The starting design was a 122-residue nanobody (VHH) directed at a DUF4367 domain-containing protein, and the calculation found no reliable way to seat it on that target. Nothing was measured at the bench: all structures and binding effects here were computed.

Target: MGEKESYQRSFKITINLNGKDQTIQVSPEETTDGVEYFKCNLEGKNITQIRREEDGTWEQIWGELDNKTVEEIGEAITATL

Starting nanobody: DVQLVESGGGLVQPGGSLRLSCAASGFTFSDYTMGWFRQAPGKEREFIGAITANKGRTFYAVSVKGRFTISRDNSKNTLYLQMNSLRPEDTAVYYCAASRFYSETGEDYEYWGQGTLVTVSS

Computed backbone of the complex, before any changes:
Amino acid sequence: MGEKESYQRSFKITINLNGKDQTIQVSPEETTDGVEYFKCNLEGKNITQIRREEDGTWEQIWGELDNKTVEEIGEAITATL
Amino acid sequence: DVQLVESGGGLVQPGGSLRLSCAASGFTFSDYTMGWFRQAPGKEREFIGAITANKGRTFYAVSVKGRFTISRDNSKNTLYLQMNSLRPEDTAVYYCAASRFYSETGEDYEYWGQGTLVTVSS
Repeated sequence: MGEKESYQRSFKITINLNGKDQTIQVSPEETTDGVEYFKCNLEGKNITQIRREEDGTWEQIWGELDNKTVEEIGEAITATL
Repeated sequence: DVQLVESGGGLVQPGGSLRLSCAASGFTFSDYTMGWFRQAPGKEREFIGAITANKGRTFYAVSVKGRFTISRDNSKNTLYLQMNSLRPEDTAVYYCAASRFYSETGEDYEYWGQGTLVTVSS
């Protein structure tokens, strides 16, 4: 049960963006109808919100990152969880 | 100047249907997540659903999922709420709101309409 509370806490990942490593703060969130998504902040600003599809791919539900970057963030999230 | 104006509210019998509209102006509608909230007399404001800017994905509160449908028409700067199988507990003032990013928290919503009253009663 304690793991569930830790599961919902934010964590950090490192992603290479345009040739530079960036630290992204990731906050797991859940919609009221039970859909998990991840709010991703760079330097305190929300840059994207993404969710994992059932087939393992990642969907950007808000933001302007390209598909490759969304997948890289998603893979880093998976490796951290 | 930003405006959100709800319309379509009224009196409807239990089991009935109603369609609300929210006309938007003064901002780039297609860049915003649009949400619907409601407030029943004596209760706190409740998130009922939202539609994202990216791909128009919709999310709903459990209390309305399966009965309510949110849609948007970016060419008309209009947000819609189709309400089916209405119940007395759906009686509330319904508000549309706009946020740059997805949120279910009213405090994150930057622009608000004035509300339209929906009464479900026999």

Numbering runs sequentially along each chain, without an antibody scheme. Target residues are always labelled as such, and all others belong to the nanobody. Each mutant was made from the running best, initially the starting design, and compared with it.

## Mutant 1: F101->L

F101->L, in CDR3, was predicted to impair binding. Leucine kept the position hydrophobic but replaced a flat ring with a smaller, branched side chain. Neither version had a dependable placement, so no contact could account for the difference.

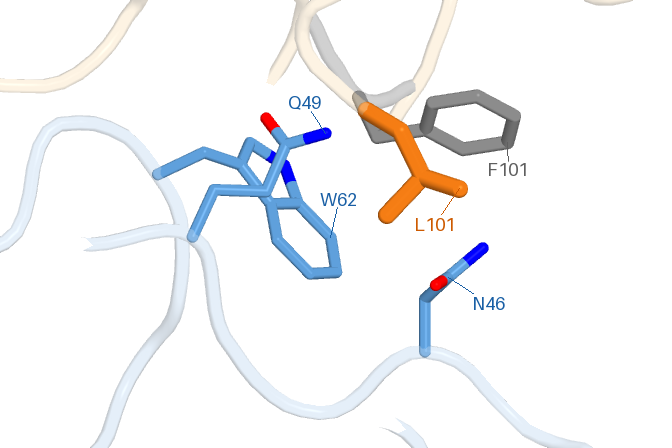
F101->L near target N46, Q49 and W62, with the old side chain in gray, the new one in orange and target residues in blue. Throughout, dashed lines are the polar contacts of just the one model drawn; the text counts only contacts that most of the models share.

## Mutant 2: T33->S/N54->Q/Y102->R

The calculation disfavored T33->S/N54->Q/Y102->R. These mutations removed a methyl group in CDR1, lengthened an amide in CDR2 and exchanged a CDR3 ring for a positive charge. The nanobody still had no settled position, leaving the cause unclear, and the starting design was kept.

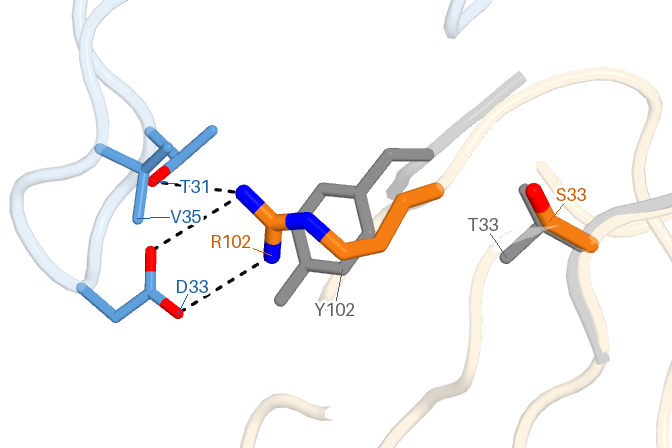
Y102->R and T33->S with target T31, D33 and V35, the old binder overlaid on the new pose.

## Mutant 3: R100->G

With R100->G, in CDR3, the nanobody was predicted to bind more tightly, and this became the running best. It now took up a defined position on the target's strands, with the G100 backbone hydrogen-bonded to target W62. Removing the long, charged side chain may have let the loop approach, or glycine may have allowed a backbone shape that arginine resisted.

Further along CDR3, F101 lay against target Q49 and W62, Y102 against target T31, Y37 and I61, and E104 against target T31 and T32. From CDR2, R57 formed salt bridges with target E53 and E59.

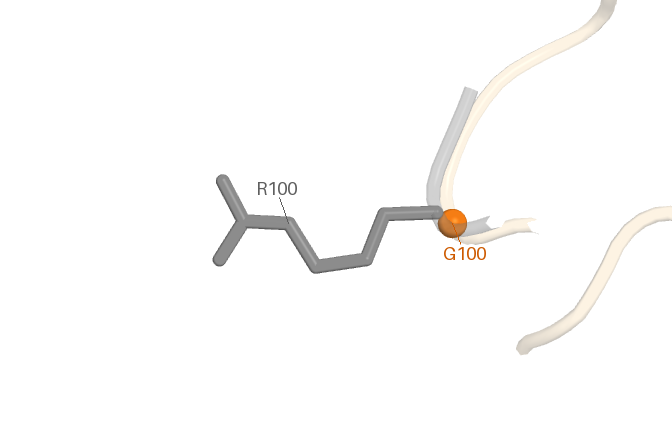
R100->G, with no target residue near enough to be drawn.

## Mutant 4: R57->D/Y102->L

R57->D/Y102->L was predicted to diminish binding sharply, and the defined pose was lost. Although R57 had sat near the positive target R51, it had paired with target E53 and E59, which aspartate would probably repel. Leucine also removed the ring that had rested on target T31, Y37 and I61. Either mutation could have been responsible.

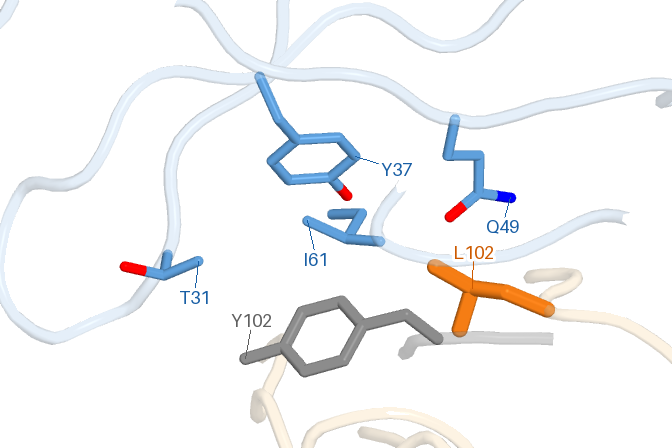
Y102->L beside target T31, Y37, Q49 and I61.

## Mutant 5: F101->W/Y102->V/E104->V

The CDR3 mutant F101->W/Y102->V/E104->V was predicted to bind far more weakly. It enlarged the ring beside target Q49 and W62, removed the ring beside target Y37, and took away the carboxylate hydrogen-bonded to the backbone of target T32. No reliable complex remained, and the three effects could not be separated.

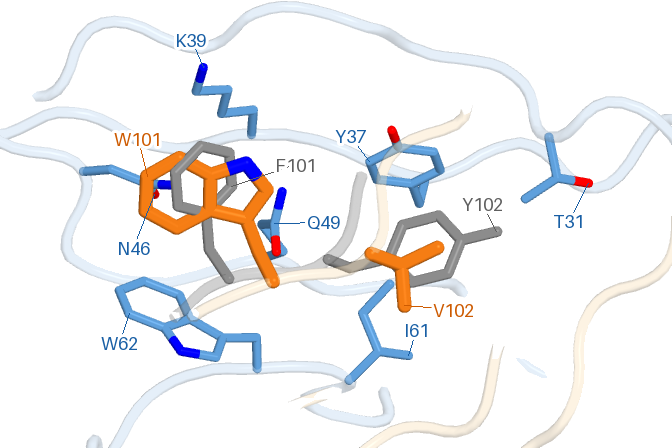
F101->W and Y102->V overlaid on the earlier pose, near target Y37, Q49, I61 and W62.

## Mutant 6: F59->L/F101->L/Y102->S

F59->L/F101->L/Y102->S was expected to hurt badly. F59, in CDR2, had leaned on target T31 and V35, while the two CDR3 rings had covered a patch including target Y37, I61 and W62. Stripping out all three rings probably left too little packing surface, and the nanobody's placement became uncertain.

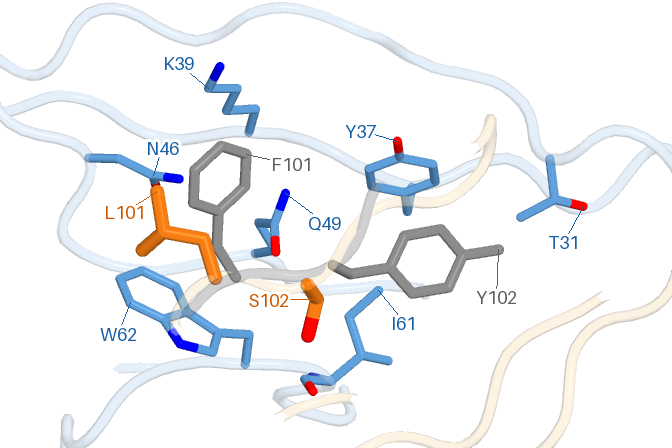
Y102->S and F101->L superposed on the earlier pose, near target T31, Y37, Q49, I61 and W62.

## Mutant 7: E104->N

On its own, E104->N was strongly disfavored by the calculation. The CDR3 glutamate had lain along target T31 and T32 and accepted a hydrogen bond from the latter's backbone. Asparagine can also form hydrogen bonds, but it is shorter and neutral. The loss of a clear pose suggested that reach, charge or both mattered here.

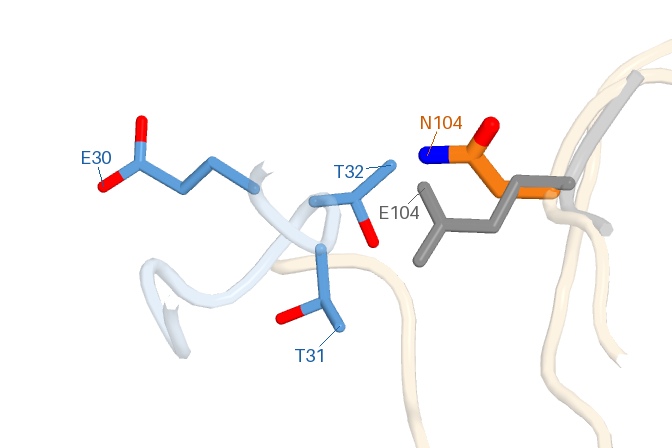
E104->N laid onto the earlier pose, beside target E30, T31 and T32.

## Mutant 8: K55->Y

K55->Y, in CDR2, was predicted to impair binding severely. Lysine had only grazed target E59, so its contacts did little to explain why the mutant could no longer be placed. A positive charge may have been useful near this acidic patch, or the rigid ring may have fitted poorly.

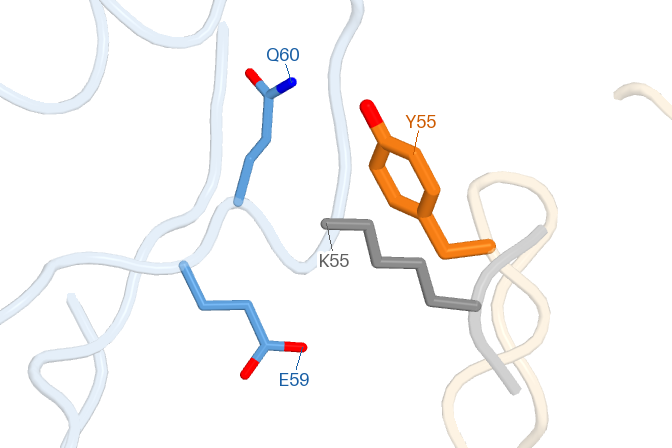
K55->Y next to target E59 and Q60.

## Mutant 9: K55->R

K55->R was predicted to leave binding about the same. Arginine kept the positive charge and made fuller contact with target E59, without a clear benefit. Alongside the tyrosine result, this suggested that the position suited a flexible, basic side chain. The running best retained lysine.

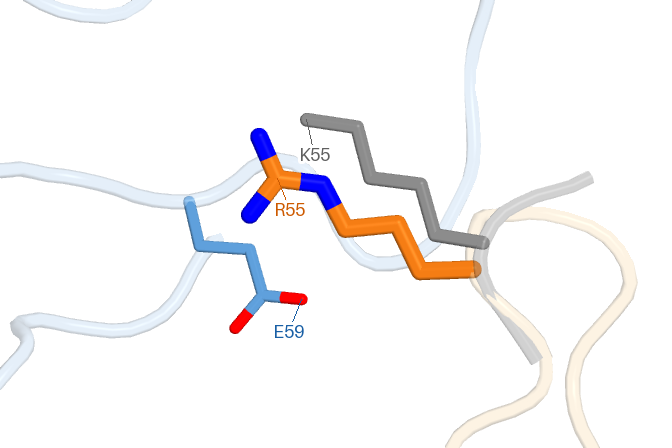
K55->R next to target E59.

## Mutant 10: Y102->P

The Y102->P mutant was predicted to bind much more weakly and had no trustworthy pose. Tyrosine had packed against target T31, Y37 and I61 while its backbone hydrogen-bonded to target Q49. Proline lacks both an aromatic ring and a backbone NH, and it restricts loop shape, so it could have disrupted both kinds of contact.

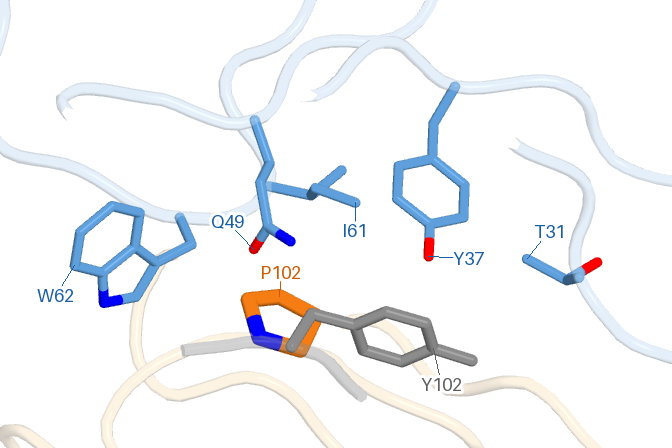
Y102->P overlaid on the earlier pose, among target T31, Y37, Q49, I61 and W62.

## Mutant 11: N54->R/K55->R/Y102->F

N54->R/K55->R/Y102->F was predicted to boost binding, and all three mutations joined G100 in the running best. Where N54 had lacked a steady partner, R54 formed a salt bridge with target E64. R55 settled against target Q60. F102 kept the packing with target T31 and Y37 and the backbone bond to target Q49, suggesting that the hydroxyl was dispensable, though its contact with target I61 lapsed.

Elsewhere, T52 gained a hydrogen bond to the backbone of target I61, and R57 and F59 came to rest on that residue. F59 left target V35, and the Y60 backbone lost its bond to target T32. The new salt bridge was a plausible contributor, but no single mutation could be credited.

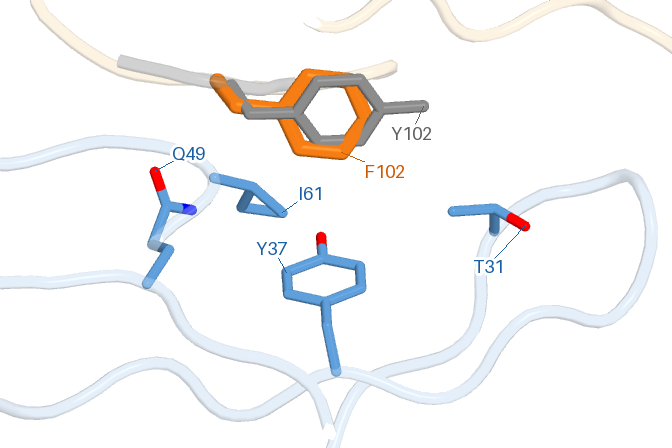
Y102->F among target T31, Y37, Q49 and I61.

## Mutant 12: F101->H

The calculation heavily disfavored F101->H. Phenylalanine had lain against target W62, and with histidine there was no convincing pose. A smaller, more polar ring is costlier to remove from water and was probably a poorer partner for the tryptophan.

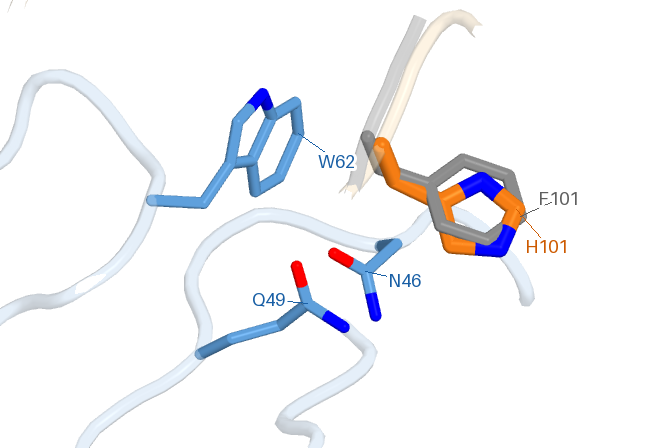
F101->H beside target N46, Q49 and W62.

## Mutant 13: F59->H

F59->H was predicted to diminish binding greatly. The CDR2 phenyl ring had touched target T31 and I61, whose methyl groups suit a nonpolar neighbor. Histidine may have brought polar nitrogens there without hydrogen-bond partners, and the nanobody lost its defined position.

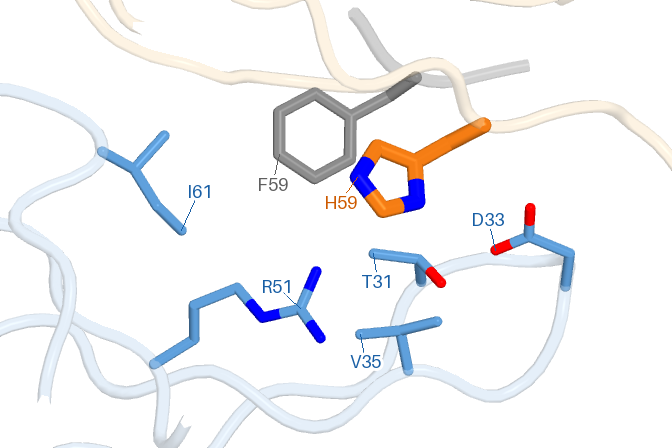
F59->H surrounded by target T31, D33, V35, R51 and I61.

## Mutant 14: T52->F

T52->F, in CDR2, was expected to hurt a great deal. Threonine had fitted against target I61 and hydrogen-bonded to its backbone. Phenylalanine removed the hydroxyl and added considerable bulk where the chains ran close together, so crowding was a likely reason that no firm pose emerged.

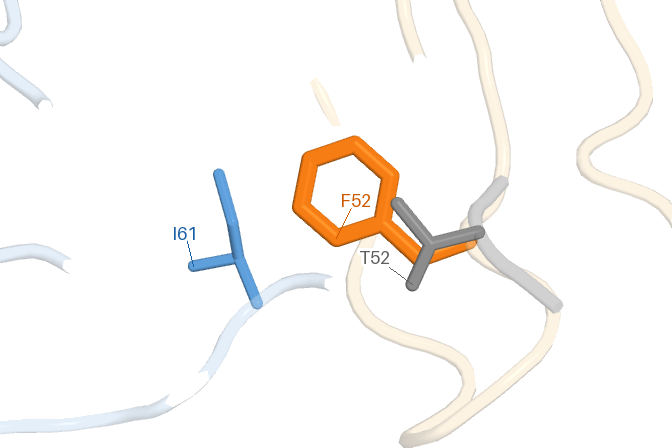
T52->F superposed on the earlier pose, beside target I61.

## Mutant 15: T52->R/R57->V

With T52->R/R57->V, the nanobody was predicted to bind far more weakly and could not be placed reliably. A long arginine replaced the compact threonine at target I61, while valine could not keep the salt bridge from position 57 to target E59. Net charge was unchanged, suggesting that the location of charge and bulk mattered.

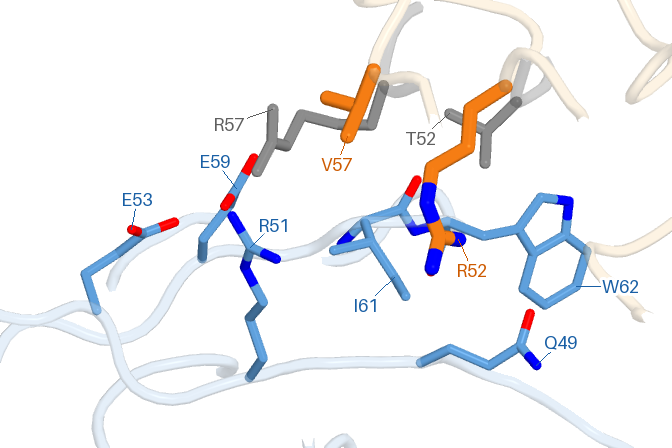
T52->R and R57->V laid onto the earlier pose, near target R51, E53, E59 and I61.

## Mutant 16: T52->P/G106->E/E110->V

T52->P/G106->E/E110->V was predicted to impair binding, although a defined pose survived. Proline lost the hydrogen bond to target I61 and only brushed that residue. R55 traded its contact with target Q60 for a hydrogen bond to the backbone of target L65, and F101 regained target Q49. CDR3 positions 106 and 110 had no lasting target contact before or after, so any effect of theirs was presumably indirect. The contacts did not single out a cause.

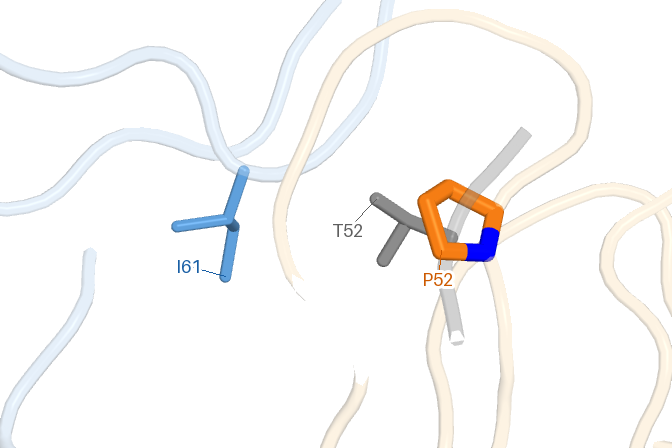
T52->P beside target I61.

## Mutant 17: R55->Y/R57->Q/E104->Y

R55->Y/R57->Q/E104->Y was disfavored by a wide margin in the calculation, with no clear pose remaining. R55 had rested on target Q60, R57 had paired with target E59, and E104 had bonded to the backbone of target T32. All three became neutral. Earlier single mutations had shown positions 55 and 104 to be sensitive, so several losses may have combined.

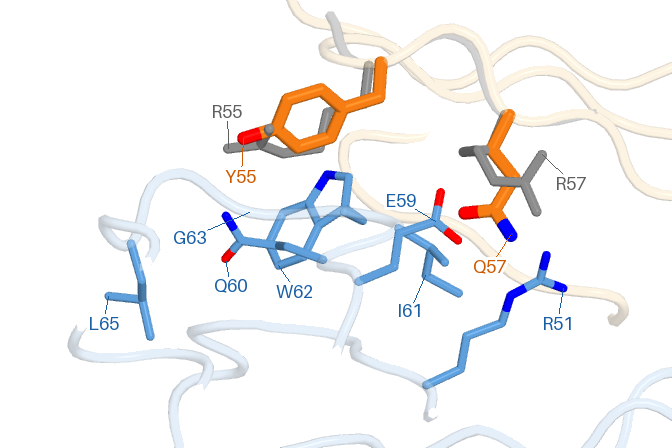
R57->Q and R55->Y overlaid on the earlier pose, near target R51, E59, Q60 and I61.

## Mutant 18: R57->T/F101->L

R57->T/F101->L was predicted to diminish binding steeply, leaving the placement unresolved. Short, neutral threonine could not reproduce the salt bridge to target E59, and leucine offered target W62 no aromatic face. The result matched earlier losses involving these positions without showing which mattered more.

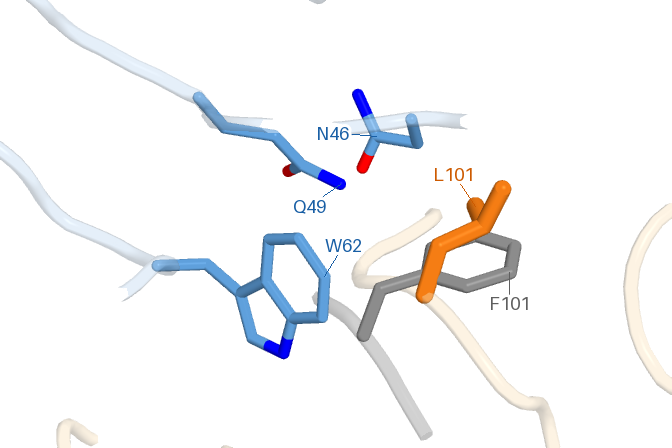
F101->L alongside target N46, Q49 and W62.

## Mutant 19: T52->P/G56->D

T52->P/G56->D, both in CDR2, was predicted to improve binding and was carried forward. P52 again gave up the hydrogen bond and barely reached target I61, while position 56 had no steady partner as either glycine or aspartate. The gains appeared at other residues: R57 left target I61 and recovered its salt bridge with target E53, R55 shifted its packing from target Q60 to target I61, and F101 regained target Q49.

Adding proline and replacing glycine both restrict a backbone, so the pair may have shaped CDR2 to present its arginines better. Proline had also appeared in a disfavored mutant, however, and neither mutation was tried alone.

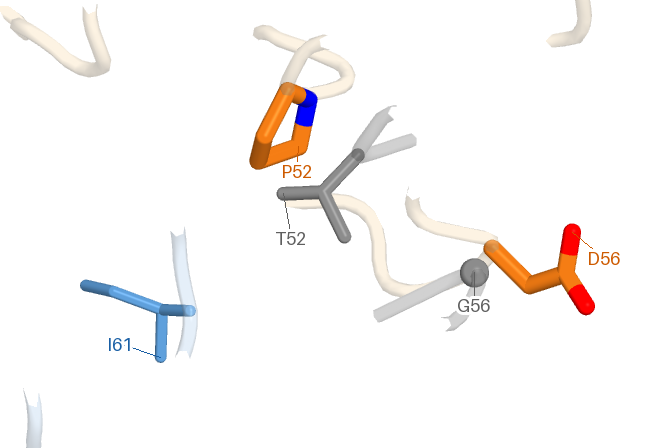
T52->P and G56->D with target I61.

## The overall best design

Mutant 19 was the overall best, carrying T52->P/N54->R/K55->R/G56->D/R100->G/Y102->F. It was predicted to bind far more tightly than the starting design, with moderate confidence in the modelled interface.

Final nanobody: DVQLVESGGGLVQPGGSLRLSCAASGFTFSDYTMGWFRQAPGKEREFIGAIPARRDRTFYAVSVKGRFTISRDNSKNTLYLQMNSLRPEDTAVYYCAASGFFSETGEDYEYWGQGTLVTVSS

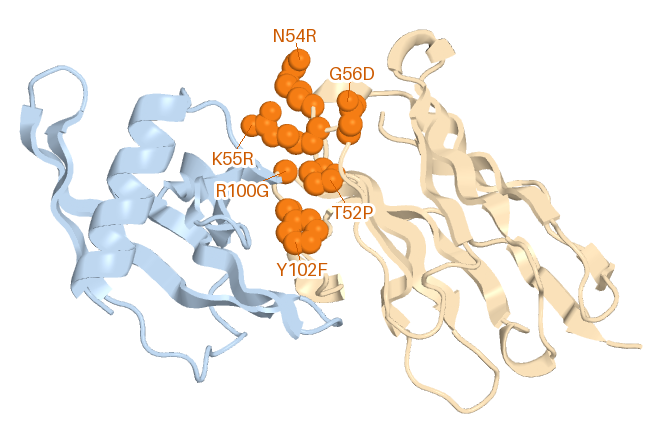
The whole final complex, with the target in pale blue, the nanobody in pale orange and side chains that differ from the start as orange spheres.

## What the target wanted from a binder

The predictions favored nonpolar aromatic rings over the target's strands. In the final model, F59 lay on target T31 and I61, F101 on target Q49 and W62, and F102 on target Y37 and I61. The backbones of G100 and F102 hydrogen-bonded to target W62 and Q49, respectively. Glycine in place of arginine at 100 was the only gain traced to a single mutation.

Around that core, the predictions favored long, charged side chains. R54 paired with target E64 and R57 with target E53 and E59, despite nearby target R51, while R55 bonded to the backbone of target Q60 and G63. E104 packed along target T31 and T32 and hydrogen-bonded to the latter. Framework V62 touched target D33 and K65 formed a salt bridge with it, though neither was varied. Position 52 appeared to need a compact residue, best of all proline accompanied by D56.

The calculation argued against histidine at 59 or 101, leucine at 101, proline at 102, asparagine at 104, tyrosine at 55 and bulk at 52. Every mutant that replaced R57 or made position 102 nonaromatic was also disfavored, although R57 was only ever changed alongside other residues.